Mutating a minibinder against a PadR family regulator

The target is a PadR family transcriptional regulator from Methanothrix.

Target sequence: MSLASVGGALIGEINLEQDDREEVLSRFVKPNKDILILSILGERPMCGYDLIKEIYRRYNVLLSQGAVYPILYSMVDDGILRSEYSRGNMRTKIYTLTPKGQEVMRRKIGKMVYALEYMLSFLKGSCSE

Starting binder sequence: QSSEEFIEALRRFLRENFGEEAEEQLDAALEEEAEEAEEELTDEEIILGAALNFMSVFAKFNQ

Backbone model:
């Protein structure tokens, strides 16, 4: 929530044309897949496919399974996520943030929001020099 | 002058939070974009490019 609103305010302060908004969103999403994955899973558990769909719905950026699943696997290995099978016939892994994952999410989002606010403050003239 | 001040502020942020390597990667990306431009960039284009490159470098170092 706060990540998206700060990003929107920054786009407005730069006086960005409507046509350029999709490019800006793409250039934000692709290098920040880990932060977005954490943010979305922080709202509710879901499988990797639903996560890819949710990123597409929010940002109009379609990430491949090859871009997303290795991150999920790494986060499980690091104890940031856990996975559980949902049901027998569907056998889909549902990913959930662990308590460690909640902490990592807060730290990464907090630093990103700080960086975005730093830029926004400068563009508004609050940060000179 | 505002685009130059903005870029210096971004460089300072990266240096203070991630060190000189992050700062240097921003500089390299900005130089490459300026060299590839077919026309002289406006201040607004420079600011947008700087913000986007900053976010890319930030994401790389904010592991």
């Amino acid at each position: 929530m706060s990540l998206a609103s700060v990003g929107g305010a920054l786009i407005g302060e730069i006086n960005l044309e409507q046509d350029d908004r999709e490019e800006v969103l793409s250039r934000f999403v692709k290098p920040n897949k880990d932060i977005l994955i954490l943010s979305i899973l922080g709202e509710r558990p879901m499988c990797g496919y639903d996560l890819i769909k949710e990123i597409y719905r929010r940002y109009n950026v379609l990430l491949s399974q090859g871009a997303v699943y290795p991150i999920l696997y790494s986060m499980v290995d690091d104890g940031i996520l856990r996975s559980e099978y949902s049901r027998g016939n569907m056998r889909t892994k549902i990913y959930t943030l662990t308590p460690k994952g909640q902490e990592v999410m807060r730290r990464k989002i907090g630093k990103m929001v700080y960086a975005l606010e730093y830029m926004l403050s400068f563009l508004k003239g609050s940060c000179s020099e | 002058q505002s685009s130059e001040e903005f870029i210096e502020a971004l460089r300072r942020f990266l240096r203070e939070n991630f060190g000189e390597e992050a700062e240097e990667q921003l500089d390299a990306a900005l130089e490459e974009e300026a060299e590839e431009a077919e026309e002289e960039l406006t201040d607004e284009e420079i600011i947008l490019g700087a913000a986007l490159n900053f976010m890319s470098v930030f994401a790389k170092f904010n592991q």

Both the structures and the binding outcomes scored from them are computed predictions, not measurements.

We begin with alanine in place of the binder's Leu52 and glutamine in place of Asn62, and the design scores far below the starting sequence. Leu52 originally rests against the target's Val24 and Arg27, while Asn62 touches Lys111 and makes a backbone hydrogen bond to Lys108. The variant has no reliable predicted pose, and either mutation could be responsible.

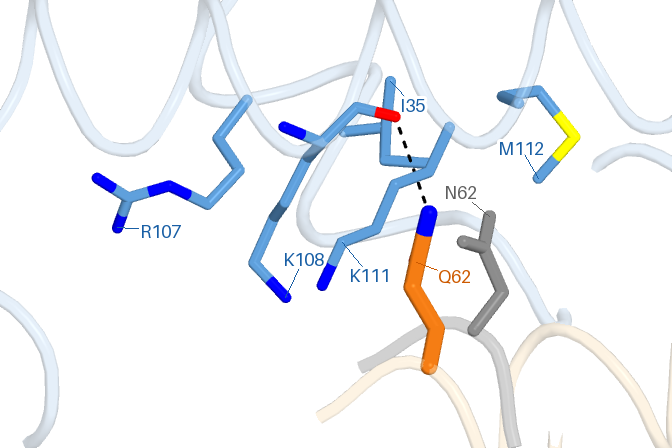
Glutamine replaces Asn62 near the target's Lys108 and Lys111, with old side chains gray, new ones orange and target residues blue in these close-ups. These views use one predicted model apiece and draw its polar contacts as dashes; the text goes by what most predictions agree on, which may be fewer bonds.

Next, phenylalanine in place of Ala59 also scores far below the parent sequence, our best design so far. The alanine, on the binder's third helix, lies against the target's Pro31. No dependable pose emerges, perhaps because an aromatic ring needs more room than this spot offers.

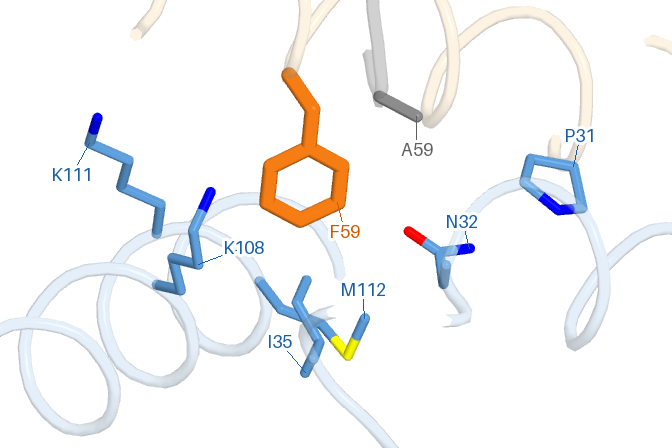
Phenylalanine replaces Ala59 near the target's Pro31, Asn32 and Ile35.

With serine in place of Thr42, the design scores below the parent sequence and its placement becomes uncertain. This loop residue has no consistent contact with the target, so the contacts do not explain the drop.

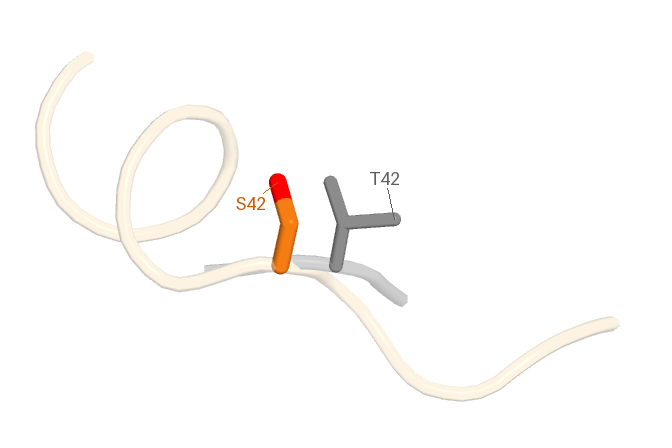
Serine replaces Thr42, with no target residue near enough to draw.

Valine in place of Phe58 scores far above the parent sequence. On the third helix, the phenylalanine meets the target's Lys111, Met112 and Ala115, and valine keeps Met112 and Ala115. Binder Ala51 now reaches target Leu10 and Met119, and binder Asn62 settles against Lys108, although Met55 loses target Met112 and Gln63 its hydrogen bond to Lys108. A smaller nonpolar side chain plausibly lets the helix seat better. We carry Val58 forward.

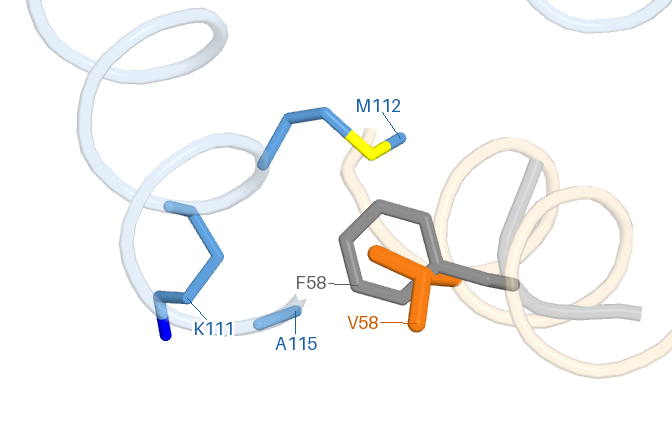
Valine replaces Phe58 beside the target's Lys111, Met112 and Ala115.

The next step puts glycine in place of Glu39 and leucine in place of Asn62, and it scores below the new parent sequence. Position 39, in a loop, makes no lasting contact either way. Leucine gives up asparagine's hydrogen bonding to target Lys108 and lies against Ile35, Lys111 and Met112. That trade may be costly, or glycine may loosen the loop.

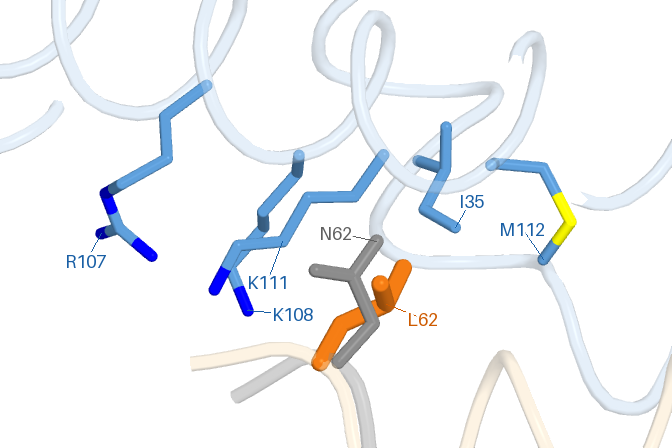
Leucine replaces Asn62 near the target's Ile35, Lys108, Lys111 and Met112.

Leucine in place of Asn62, now with alanine in place of both Glu23 and Ser56, again scores below the parent sequence. Position 23 stays clear of the target, and Ala56 touches its Pro31 as serine does. Leu62 exchanges the hydrogen bonding for packing against target Ile35, Lys108 and Lys111. Meanwhile, the binder's Glu5, Phe18 and Leu48 lose target Phe122, Lys111 and Ile14, respectively. We cannot assign the loss to one mutation.

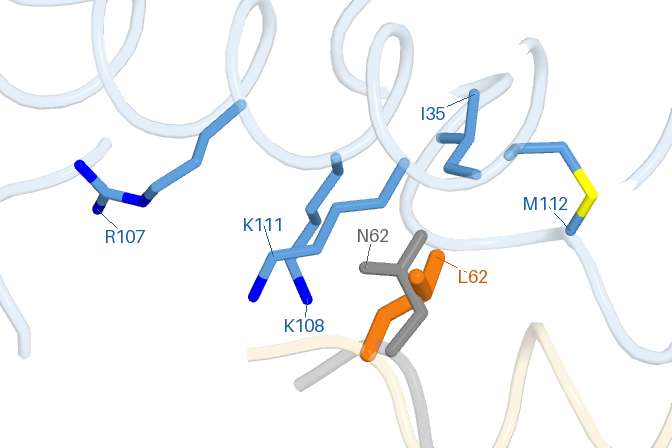
Leucine replaces Asn62 among the target's Ile35, Arg107, Lys108 and Lys111.

Now take phenylalanine in place of the binder's Leu10, serine in place of Asn17 and alanine in place of Ser56. Together they score far below the parent sequence. Positions 10 and 56 keep their target partners, Met119 and Pro31, while position 17 loses a faint contact with Tyr114. The pose moves, however, and the first helix's Glu5, Phe6 and Ala9 lose their packing on target Phe122, Met119 and Tyr118, respectively. The bulkier Phe10 may be wedging that helix away.

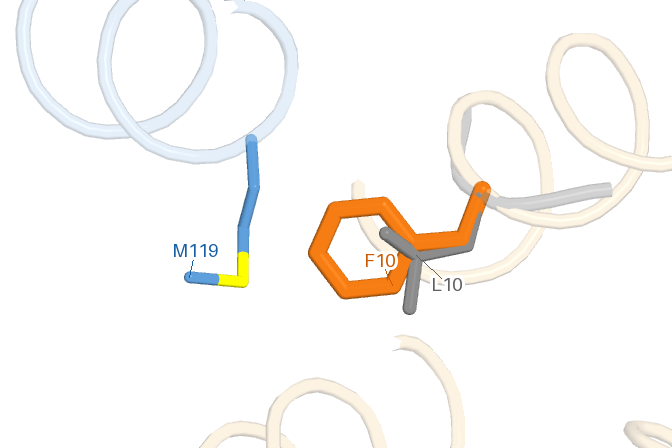
Phenylalanine replaces the binder's Leu10 beside the target's Met119.

Glutamate in place of Asn17 and proline in place of Met55 give a design that scores far below the parent sequence. Asn17 only grazes target Tyr114, but Met55 fits among Phe28, Leu116 and Met119. The variant cannot be placed reliably. Proline is the likelier cause, since it removes a long nonpolar side chain and tends to break helices.

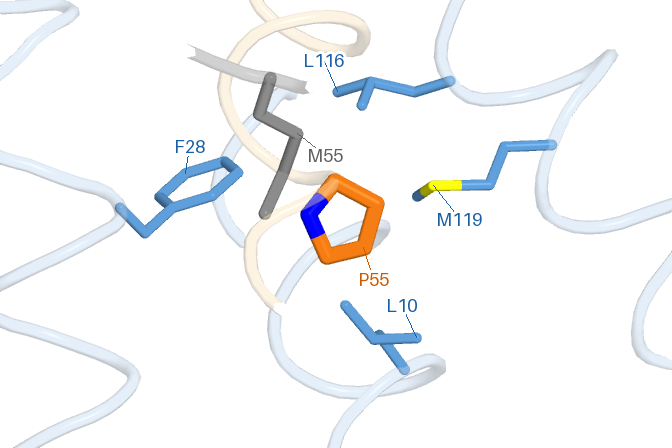
Proline replaces Met55 near the target's Phe28, Leu116 and Met119, with the variant overlaid on the earlier design's pose.

We then try tryptophan in place of Glu44, arginine in place of Leu48 and isoleucine in place of Met55. This step scores far below the parent sequence, with no trustworthy pose. Glu44 had touched target Ile14, and Leu48 had covered Ile14, Leu16 and Val24. Arginine brings a charge to that greasy patch, and branched isoleucine may lack methionine's reach, but these effects are not separated.

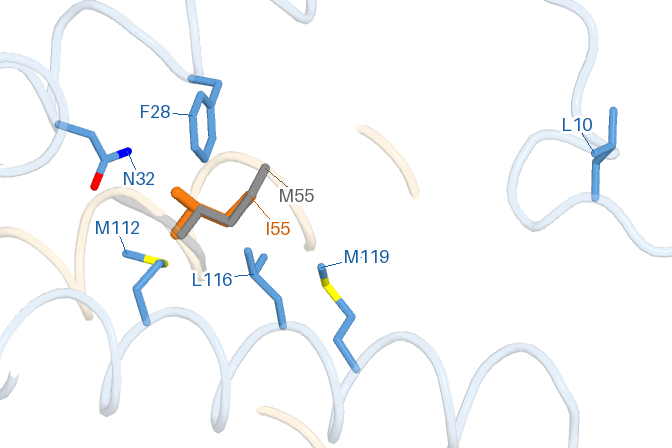
Isoleucine replaces Met55 near the target's Phe28, Leu116 and Met119.

Tyrosine in place of Glu44, isoleucine in place of Ser56 and tryptophan in place of Val58 score far below the parent sequence. The original residues meet target Ile14, Pro31, and the Met112 and Ala115 pair, respectively. All three grow, and the pose is left unresolved. Crowding at 58 would fit the earlier gain from shrinking that side chain.

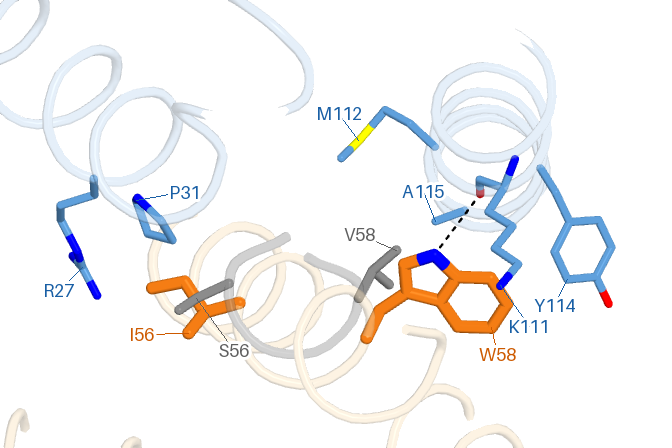
Tryptophan replaces Val58 and isoleucine replaces Ser56 near the target's Pro31, Met112 and Ala115.

With phenylalanine in place of Asn17, lysine in place of Glu44 and alanine in place of Leu52, we land far below the parent sequence. Phe17 gains packing against target Lys111 and Tyr114, but binder Phe18 loses Lys111. Lys44 leaves target Ile14, Ala52 keeps Arg27 but not Val24, and binder Leu48 loses both Ile14 and Val24. The new aromatic contacts apparently cannot make up for this thinner coverage.

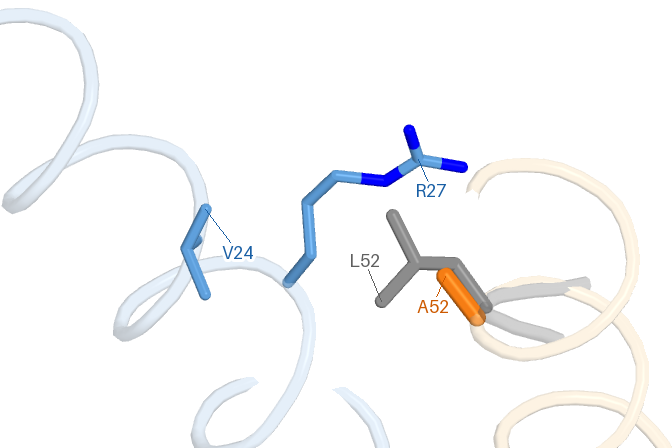
Alanine replaces Leu52 beside the target's Val24 and Arg27.

The following step combines lysine in place of Ile46, asparagine in place of Ala59 and leucine in place of Asn62, and it scores above the parent sequence. Position 46 has no regular target partner before or after. Where alanine touched target Pro31, Asn59 hydrogen bonds to Asp34 and lies against Ile35 and Met112. Leu62 drops the hydrogen bonding to Lys108 and packs along Lys108, Lys111 and Met112. Binder Leu52 gains target Phe28, while Glu5 and Phe18 lose Phe122 and Lys111.

Asparagine is compact and can donate a hydrogen bond to aspartate, which may explain why it fits where phenylalanine does not. Still, no mutation is isolated here, and Leu62 has also appeared in lower-scoring designs. All three go forward.

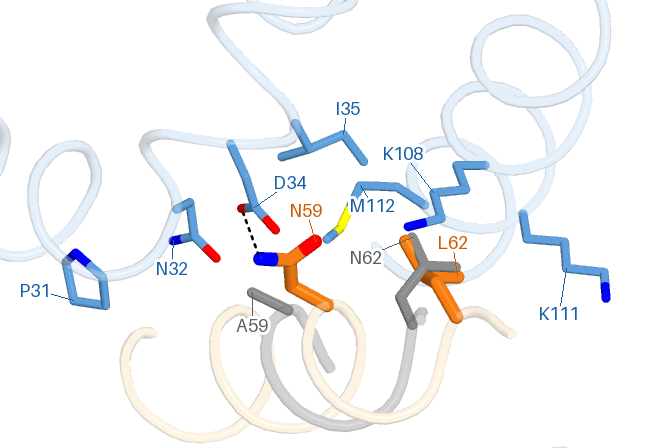
Asparagine replaces Ala59 and leucine replaces Asn62 near the target's Asp34, Ile35, Lys108 and Met112.

Glutamate in place of Gln25, together with alanine in place of Ser56, scores above that parent sequence. Position 25, on the second helix, stays off the interface. Ser56 by now only brushes target Pro31 and Asn32, whereas alanine sits against Pro31, and binder Asn59 adds a hydrogen bond to that proline's backbone. A helix-favoring methyl group could suit the proline ring, though Ala56 has also been in lower-scoring combinations and Glu25 may contribute. We keep both.

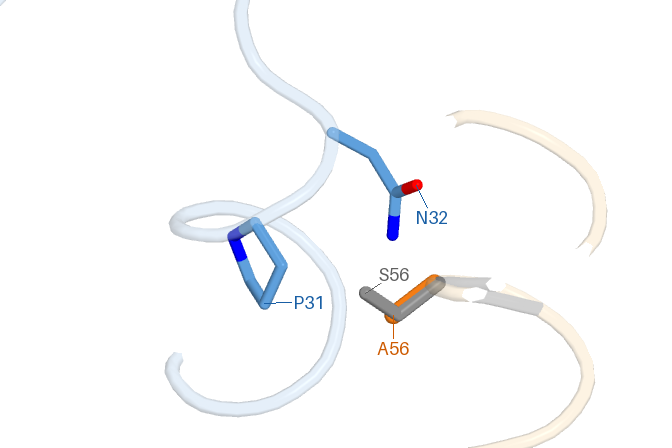
Alanine replaces Ser56 beside the target's Pro31 and Asn32.

Glutamate in place of Phe6 and tyrosine in place of Glu44 score far below the updated parent sequence. Phe6 nestles among the target's Met119, Phe122 and Leu123. Glutamate keeps Phe122 and hydrogen bonds to Ser126, but loses Met119 and Leu123, and binder Ala9 stops packing on Tyr118. Tyr44 firms up a light contact with target Ile14. These gains seem a poor exchange for an aromatic ring in a nonpolar site.

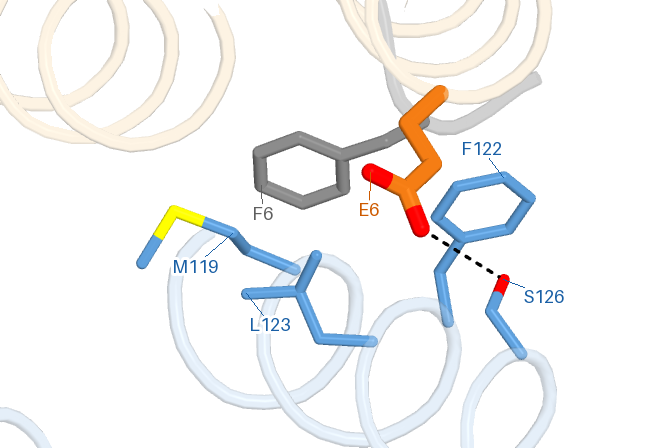
Glutamate replaces Phe6 near the target's Met119, Phe122, Leu123 and Ser126.

Alanine in place of Glu5, valine in place of Ile47 and lysine in place of Ala51 also score far below the parent sequence. Glu5 had skimmed target Phe122, Ile47 had rested on Ile14, and Ala51 had faced Leu10 and Met119. No convincing pose remains. A long, charged lysine in that nonpolar spot is the leading suspect.

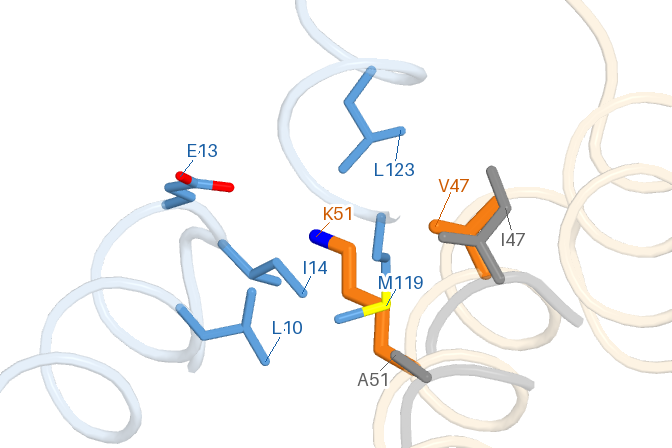
Lysine replaces Ala51 and valine replaces Ile47 near the target's Leu10, Ile14 and Met119.

Isoleucine in place of Phe13, on its own, scores far below the parent sequence. The phenylalanine, on the first helix, spans the target's Tyr114, Ala115 and Tyr118, and the variant has no well-defined pose. Being hydrophobic is apparently not enough here; the broad, flat ring probably matters.

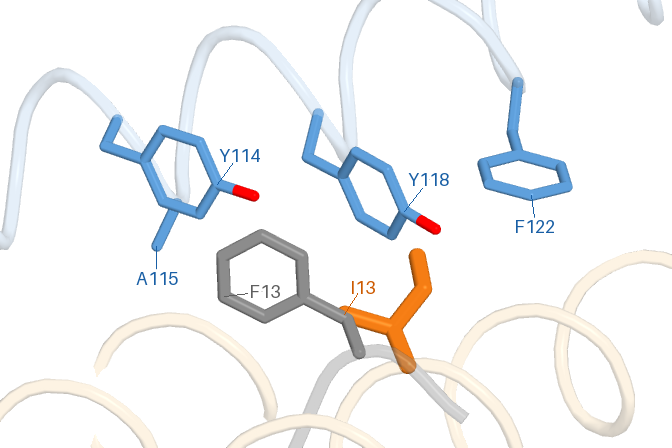
Isoleucine replaces Phe13 near the target's Tyr114, Ala115 and Tyr118.

For tyrosine in place of Ala51, the score falls far below the parent sequence. Alanine fits against target Leu10 and Met119, while tyrosine leaves the binding mode uncertain. Together with the lysine variant, this suggests very little spare room.

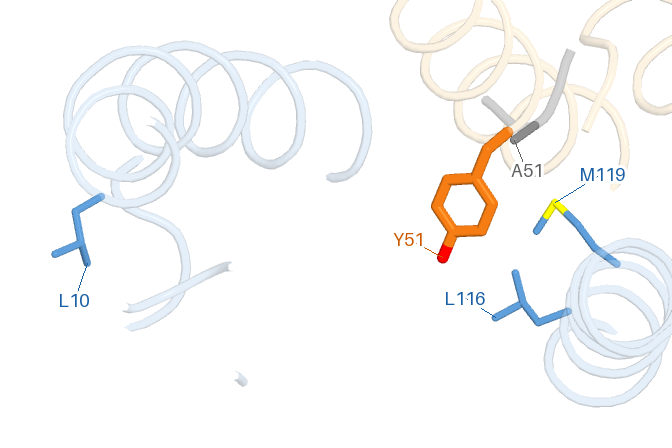
Tyrosine replaces Ala51 near the target's Leu10, Leu116 and Met119.

Tyrosine in place of Phe6, with aspartate in place of Glu44, scores far below the parent sequence. Tyr6 holds target Phe122 and Leu123 but loses Met119, and Asp44 loses the slight contact with Ile14. The binder's Leu10 picks up target Tyr118 as Ala9 stops packing on it, and binder Ala51 loses the target's Leu10. The added hydroxyl may disturb the first helix, though Asp44 could share the blame.

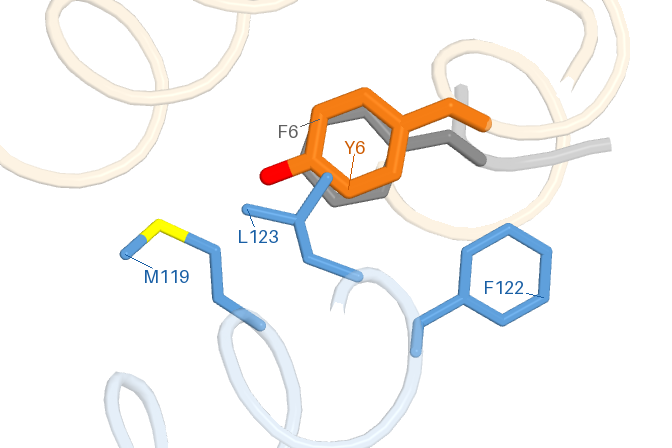
Tyrosine replaces Phe6 near the target's Met119, Phe122 and Leu123.

The best design overall carries Glu25, Lys46, Ala56, Val58, Asn59 and Leu62. It scores far above the start, and its predicted interface is confident.

Final binder sequence: QSSEEFIEALRRFLRENFGEEAEEELDAALEEEAEEAEEELTDEEKILGAALNFMAVVNKFLQ

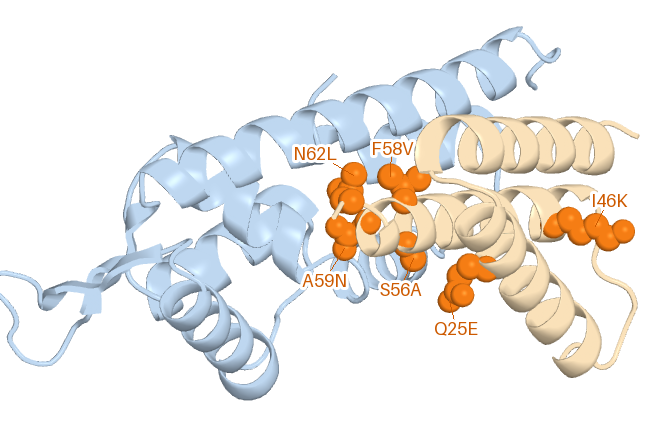
The final complex has the target in pale blue, the binder in pale orange and the side chains changed from the start as orange spheres.

So what does this target want? The predictions favor a largely nonpolar face built from the binder's first and third helices. On the first, they favor phenylalanine at 6 and 13 and leucine at 10, covering the target's helix from Tyr114 to Leu123. On the third, Ile47, Leu48, Leu52 and Met55 cover the target's Leu10, Ile14, Val24, Phe28 and Leu116, with Phe54 against Ala115 and Met119. Small side chains are favored between them: alanine at 51, valine at 58 and, less certainly, alanine at 56.

At the edges, the best model pairs binder Glu33 with target Arg27 in a salt bridge, hydrogen bonds binder Asn59 to Asp34 and the Pro31 backbone, and lays binder Leu62 along Lys108, Lys111 and Met112. The predictions argue against large rings at 51, 58 and 59 and against losing the ring at 13. From mutations tried only in combination, they also caution against charges on the nonpolar face, a shorter side chain at 52 and proline within the third helix.